# Side-chain replacements in a minibinder against isochorismatase

The site on this isochorismatase from Rhodobacterales posed a mixed chemical problem. Nonpolar side chains on short helical stretches lay beside loops rich in aspartate and glutamate, so a binder had to cover greasy surface without stranding the neighboring carboxylates away from water or a polar partner.

Target sequence, possibly a single domain of the protein: MTVKTDLSPAWLAARVQKMIEDDCDIDPAENLVLYGLDSIAVMTFSSELKQMGVEASFEELAREPTLDAWWALIQPRL

Starting minibinder, 77 residues: NARERRRRMVIRRLRKAFERLKRYVQATGLVKDMVVFIGMIAKAAEEEDDPEIKAVLRELIRKLKVLVPQERRDLAQ

The predicted pose of the binder on its target:
Amino acid sequence: MTVKTDLSPAWLAARVQKMIEDDCDIDPAENLVLYGLDSIAVMTFSSELKQMGVEASFEELAREPTLDAWWALIQPRL
Amino acid sequence: NARERRRRMVIRRLRKAFERLKRYVQATGLVKDMVVFIGMIAKAAEEEDDPEIKAVLRELIRKLKVLVPQERRDLAQ
């Protein structure tokens, strides 16, 4: 079980890696669409964050879909 | 070479993503997520240096837009 206080940049990278079918290294500045991320996955991830108490909307996550941008959204809302 | 491997992998991933979203829209009728996804793809296309990947991204945008305008026209009264 993952709780809000366990979240970290490493957790985020690992979680996104599991959403992607490839095991290649993800460039944290690259658009995750190029790794095969789709809007369904982003919507699911938004719901997971909400269940942990982190309010990051689907639209906010989709605006800049990179690991760097997502951590910048999540960190101040922990 | 590494550039060609990246191109093949990206194109494969994008085609799989398109098929997942098409099935999602066919099953649910929900199109608002498609507008957001089009925006994500457009941003990737602007940033992309590989002309073949840019072309595939723009083609994907065109295919997705066919699904969105038809749904919107059906709802406009």
């Amino acid at each position: 079980m993952t709780v809000k206080t366990d979240l970290s940049p490493a957790w985020l990278a690992a979680r996104v890696q599991k959403m992607i079918e490839d095991d290649c290294d993800i460039d944290p500045a690259e658009n995750l669409v190029l790794y095969g991320l789709d809007s369904i996955a982003v919507m699911t991830f938004s719901s997971e964050l909400k269940q942990m108490g982190v309010e990051a909307s689907f639209e906010e996550l989709a605006r800049e879909p990179t690991l760097d941008a997502w951590w910048a959204l999540i960190q101040p809302r922990l | 070479n590494a550039r060609e491997r990246r191109r093949r992998m990206v194109i494969r991933r994008l085609r799989k993503a398109f098929e997942r979203l098409k099935r999602y829209v066919q099953a649910t009728g929900l199109v608002k997520d498609m507008v957001v996804f089009i925006g994500m793809i457009a941003k990737a296309a602007e940033e992309e240096d590989d002309p073949e990947i840019k072309a595939v991204l723009r083609e994907l945008i065109r295919k997705l837009k066919v699904l969105v305008p038809q749904e919107r026209r059906d709802l406009a009264q």

All structures and outcomes here were computed, not measured, with each verdict on binding drawn from the scoring of a predicted interface. Each variant was made from the best design up to that point, called the baseline, and compared with it. Target residues are always marked as such, and all others belong to the binder.

Variant 1. V36->I added a carbon to a helix 2 valine that rested against target F58. The variant scored about level with the baseline and was not kept. Isoleucine held on to target F58 and also reached target E59, an extra contact that apparently counted for little.

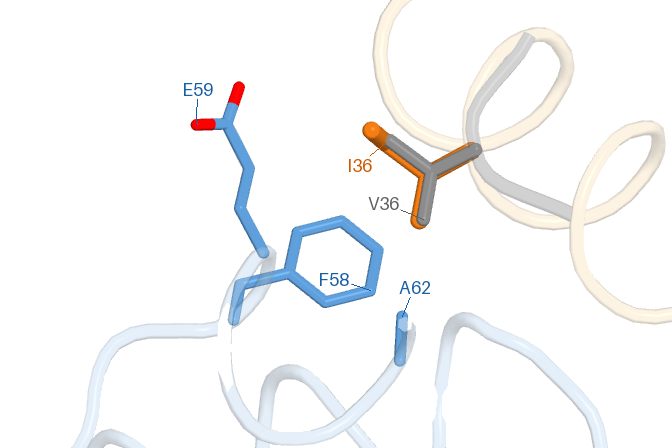
V36->I near target F58, E59 and A62, with the old side chain gray, the new one orange and target residues blue. Each close-up shows one of several predicted models, with close polar atoms joined by dashes; only those that persist from model to model count as bonds in the text.

Variant 2. A44->Y put a large aromatic ring where a helix 2 alanine had met target N31. It scored far below the baseline, and alanine stayed. The complex could not be modelled reliably, leaving no new contacts to interpret. Possibly the ring did not fit a space that had held only a methyl group.

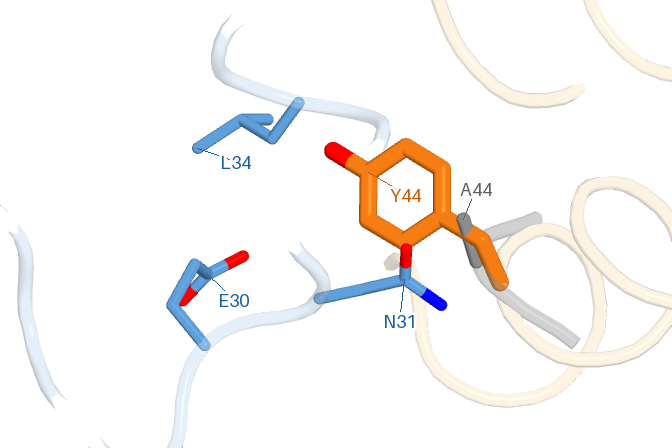
A44->Y with target E30, N31 and L34.

Variant 3. K16->R exchanged one cation for another in helix 1, where lysine formed a salt bridge with target E21. Predicted binding was essentially unchanged, so lysine remained. Arginine made the same bridge, suggesting that either charged group could serve.

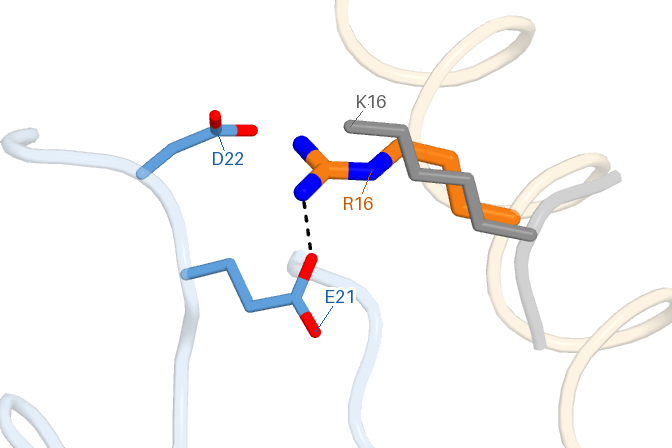
K16->R beside target E21 and D22.

Variant 4. R20->M removed a helix 1 arginine that paired with target D38 and hydrogen-bonded to the backbone of target G36. The replacement was predicted to weaken binding and was dropped. Methionine only grazed target D38 and I40, and R13 lost its contact with target G36. The likely cost was leaving this acidic loop without a charged hydrogen-bond donor.

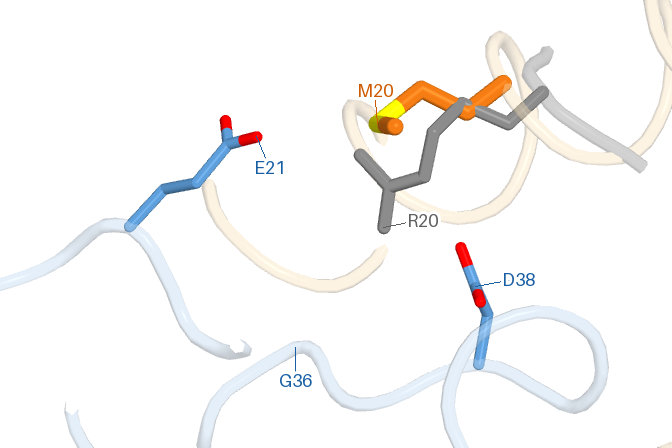
R20->M with target E21, G36 and D38.

Variant 5. K43->R altered a helix 2 lysine that lay against target E64. It came out neither ahead nor behind in the prediction and was not adopted. Arginine hydrogen-bonded to the backbone of target R63, while M40 lost a backbone hydrogen bond with target N31, so gain and loss may have cancelled.

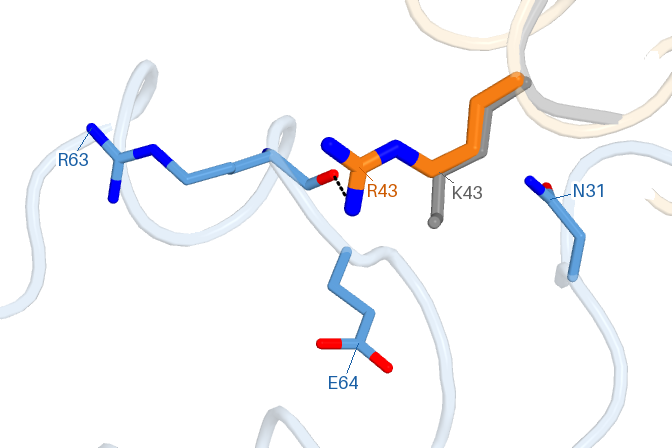
K43->R near target N31, R63 and E64.

Variant 6. V36->T introduced a hydroxyl into the small branched side chain touching target F58. The prediction hardly moved, and valine was retained. Threonine still met target F58, probably because its shape resembles that of valine. R13 lost contact with target G36 at no evident cost.

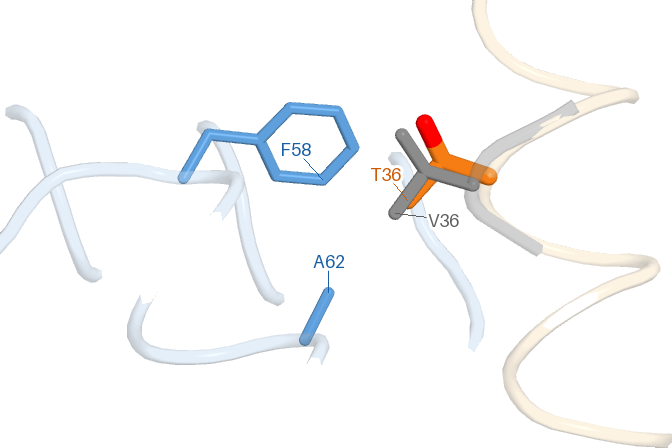
V36->T beside target F58 and A62.

Variant 7. R6->H shortened a residue early in helix 1 that had formed a salt bridge with target E30. This variant scored below the baseline and was set aside. Histidine, shorter and mostly neutral, scarcely reached target E30. R20 gained contact with target I40, but R13 and R20 lost their hydrogen bonds to the target backbone, suggesting that the bridge had helped to seat the helix.

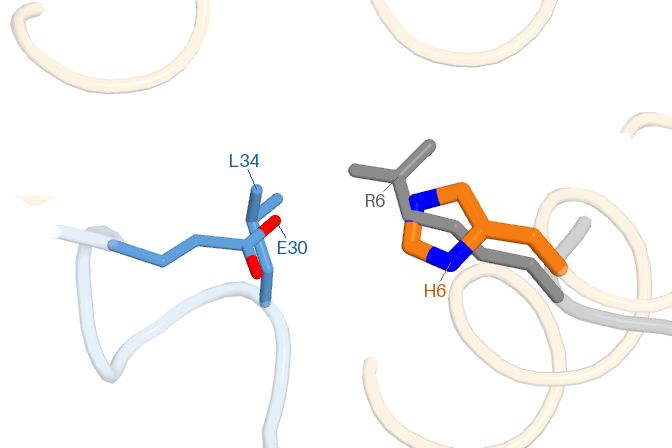
R6->H with target E30 and L34.

Variant 8. L30->M changed a loop leucine that had no consistent contact with the target. The result was an approximate tie, and the baseline stood. Methionine also stayed clear of the interface, which probably explained the indifference, although D33 lost its contact with target F58.

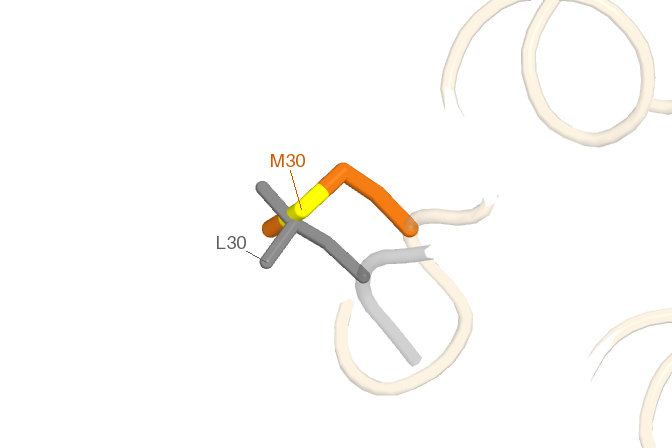
L30->M, with no target residue near enough to be drawn.

Variant 9. M9->V placed a shorter, branched side chain in helix 1, where methionine just brushed target D22. It was expected neither to help nor to hurt and was not carried forward. Valine made the same glancing contact, as might be anticipated at the rim of an interface.

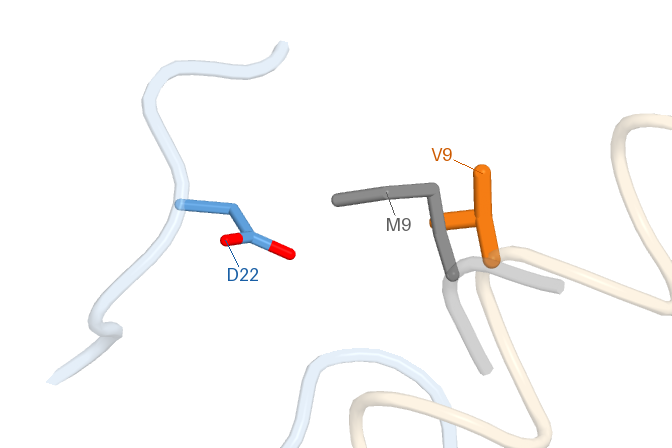
M9->V next to target D22.

Variant 10. F37->Y added a hydroxyl to the helix 2 ring lying against target D38 and S39. The variant came out ahead in the prediction and became the baseline. Tyrosine touched the same residues, so the contacts alone did not explain the gain. A ring with a polar tip may have suited these polar neighbors better.

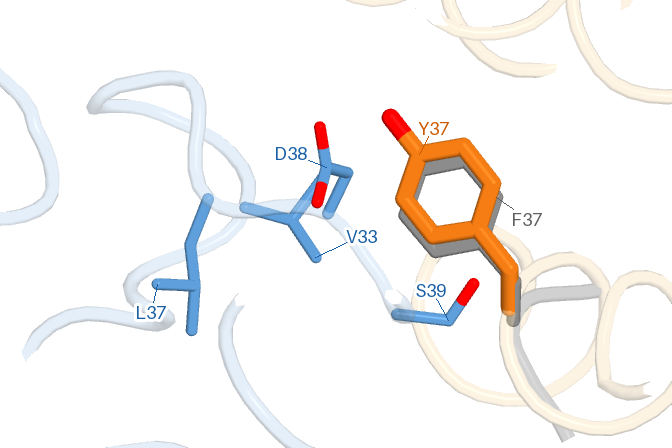
F37->Y among target V33, L37, D38 and S39.

Variant 11. R13->K replaced a helix 1 arginine that bridged to target D22, hydrogen-bonded to the backbone of target L34 and leaned on target Y35. The change was expected to hurt binding, so arginine stayed. Lysine kept the bridge and the contact with target Y35 but not the hydrogen bond, and R20 traded its bond to target G36 for contact with target I40. Charge alone seemed insufficient without the reach and flat shape of the guanidinium group.

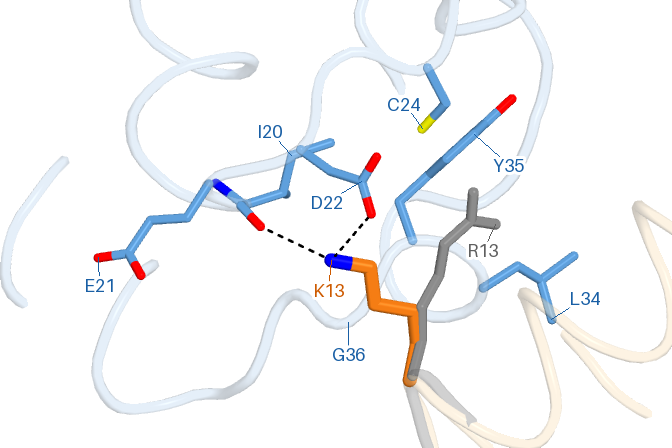
R13->K with target residues including D22, L34, Y35 and G36.

Variant 12. R13->P put proline in place of the same arginine, the partner of target D22, L34 and Y35. It fell behind the baseline in the prediction and was discarded. Proline touched only target Y35, while Y37 shifted from target S39 to target V33. Loss of the polar interactions was a likely cause, and proline may also have strained the helix.

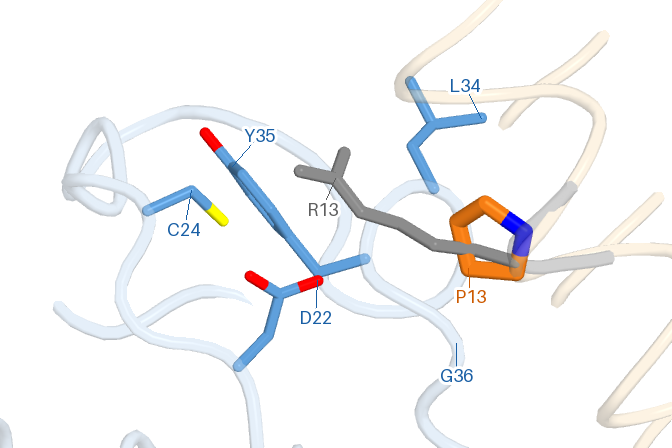
R13->P near target D22, C24, L34, Y35 and G36.

Variant 13. R20->K substituted lysine for the arginine that engaged target D38 and the backbone of target G36. The two designs scored about alike, and arginine was retained. Lysine preserved the salt bridge without the backbone hydrogen bond. Set beside the methionine result, this suggested that a cation of either kind was enough here.

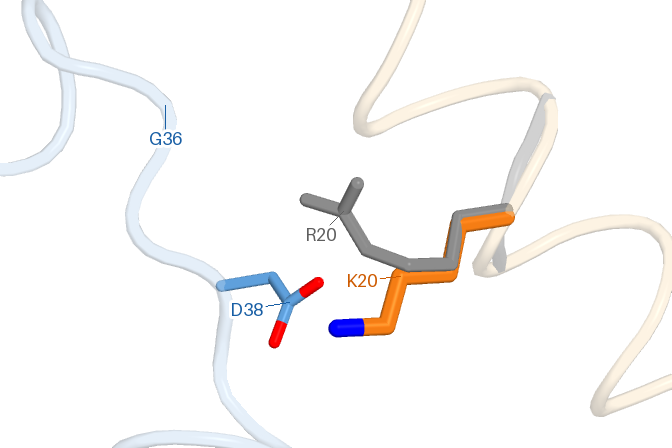
R20->K beside target G36 and D38.

Variant 14. Y37->L exchanged the ring resting on target D38 and S39 for an aliphatic side chain. It was predicted to weaken binding greatly, and tyrosine stayed. Leucine touched the same residues, but contacts moved elsewhere: R13 lost its hydrogen bond to target L34 and L21 left target D38, while new contacts formed with target C24, G36 and R63. Since phenylalanine had also fared better, a flat ring probably mattered to how the binder sat.

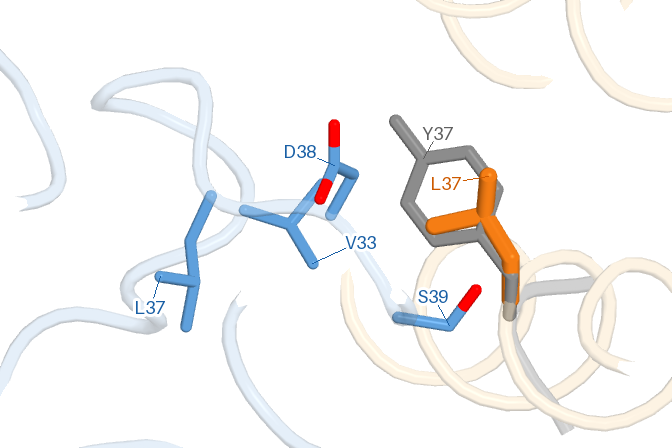
Y37->L among target V33, L37, D38 and S39.

Variant 15. K43->L removed the positive charge lying against target E64. Predicted binding stayed about the same, and the baseline was left alone. Leucine made only faint contact with target N31, R63, E64 and P65. With lysine, arginine and leucine all scoring alike, this position appeared to contribute little.

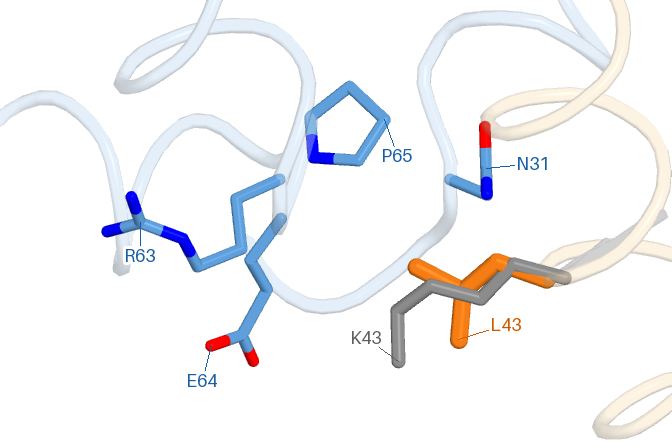
K43->L with target N31, R63, E64 and P65.

Variant 16. M40->F brought a rigid ring to the helix 2 position nestled among target V33, A62 and P65. The variant came out far behind in the prediction and was rejected. Phenylalanine kept those neighbors and added target V42, but R20 lost its hydrogen bond to target G36 and K43 parted from target E64. The ring may have displaced the binder where flexible methionine could adapt.

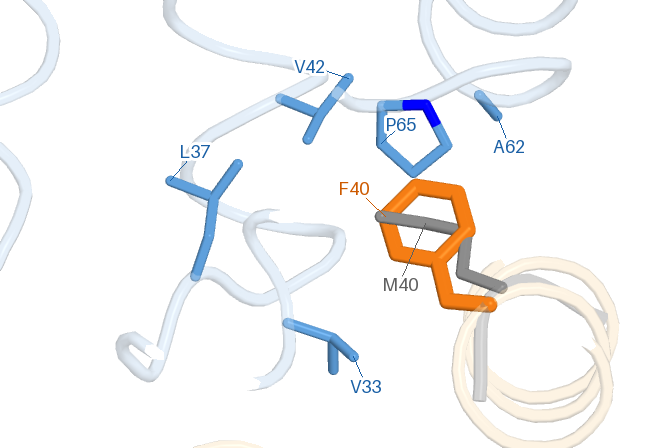
M40->F among target V33, L37, V42, A62 and P65.

Variant 17. L21->F enlarged a helix 1 leucine in contact with target D38 and I40. It scored above the baseline and was carried forward alongside Y37. Phenylalanine had the same partners, while A17 now met target G36, and V36 and M40 met target S39. The R20 salt bridge, the R13 hydrogen bond to target L34 and the D33 contact with target F58 were lost. A small resettling of the helices may have produced the gain, but no single contact explained it.

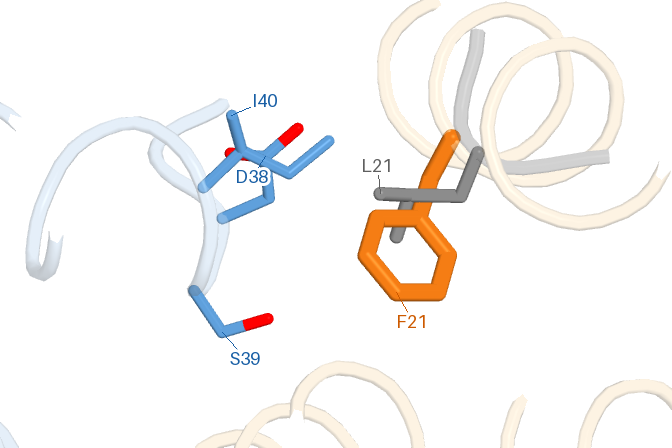
L21->F beside target D38, S39 and I40.

Variant 18. D33->L replaced a helix 2 aspartate that touched target M43 and shared a backbone hydrogen bond with target S39. This replacement was predicted to strengthen binding and joined the baseline. Leucine preserved the hydrogen bond and fitted against target S39, I40, M43 and F58. A hydrocarbon side chain probably suited this largely nonpolar patch better than a carboxylate, which is costly to take out of water.

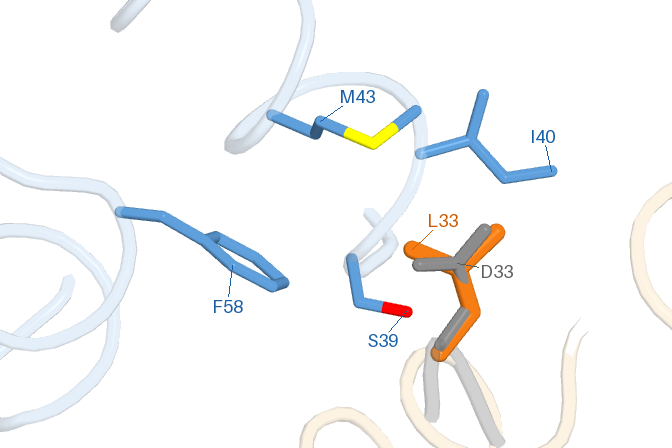
D33->L with target S39, I40, M43 and F58.

Variant 19. F21->S swapped the ring covering target D38 and I40 for a small polar side chain. It scored roughly even with the baseline, so phenylalanine remained. Serine hydrogen-bonded to target D38, while K32 lost contact with target F58 and L33 with target I40. The new bond may have offset the lost packing, implying that a ring was not essential here, at least with L33 present.

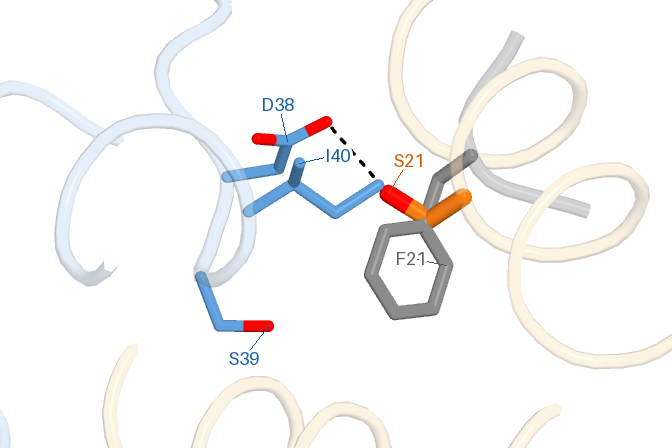
F21->S beside target D38, S39 and I40.

The best design overall was variant 18, carrying L21->F + D33->L + F37->Y. It scored far above the starting design, and its interface was predicted with confidence.

Final sequence: NARERRRRMVIRRLRKAFERFKRYVQATGLVKLMVVYIGMIAKAAEEEDDPEIKAVLRELIRKLKVLVPQERRDLAQ

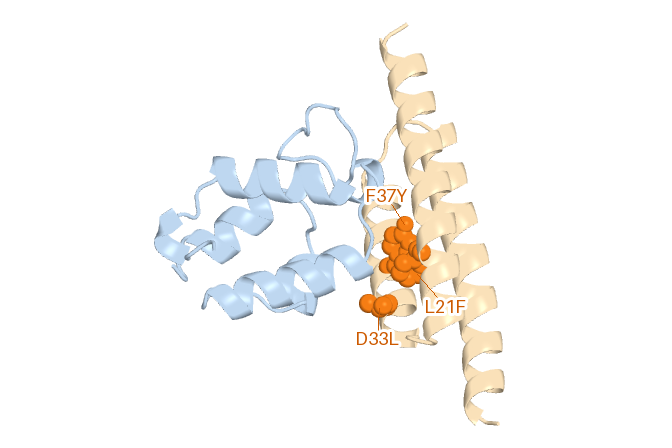
The whole final complex, with the target pale blue, the binder pale orange and side chains that differ from the start as orange spheres.

Against this target, the predictions favored cations along helix 1 facing the acidic loops. Arginine outperformed histidine at position 6, opposite target E30, and both lysine and proline at position 13, opposite target D22. Position 20, near target G36 and D38, accepted arginine or lysine but fared worse with methionine. At position 21, phenylalanine beat leucine, and a hydrogen-bonding serine later did about as well as the ring. V10, L14, Y24 and L57 covered target V33, L34 and I40 but were never varied.

On helix 2, the predictions favored nonpolar leucine at position 33 against target I40, M43 and F58, an aromatic ring at 37, preferably tyrosine, flexible methionine at 40 and small alanine at 44. Positions 9, 16, 30, 36 and 43 tolerated the replacements tried. The changes most worth avoiding, by predicted cost, were leucine in place of the ring at 37 and bulky aromatic side chains at 40 or 44.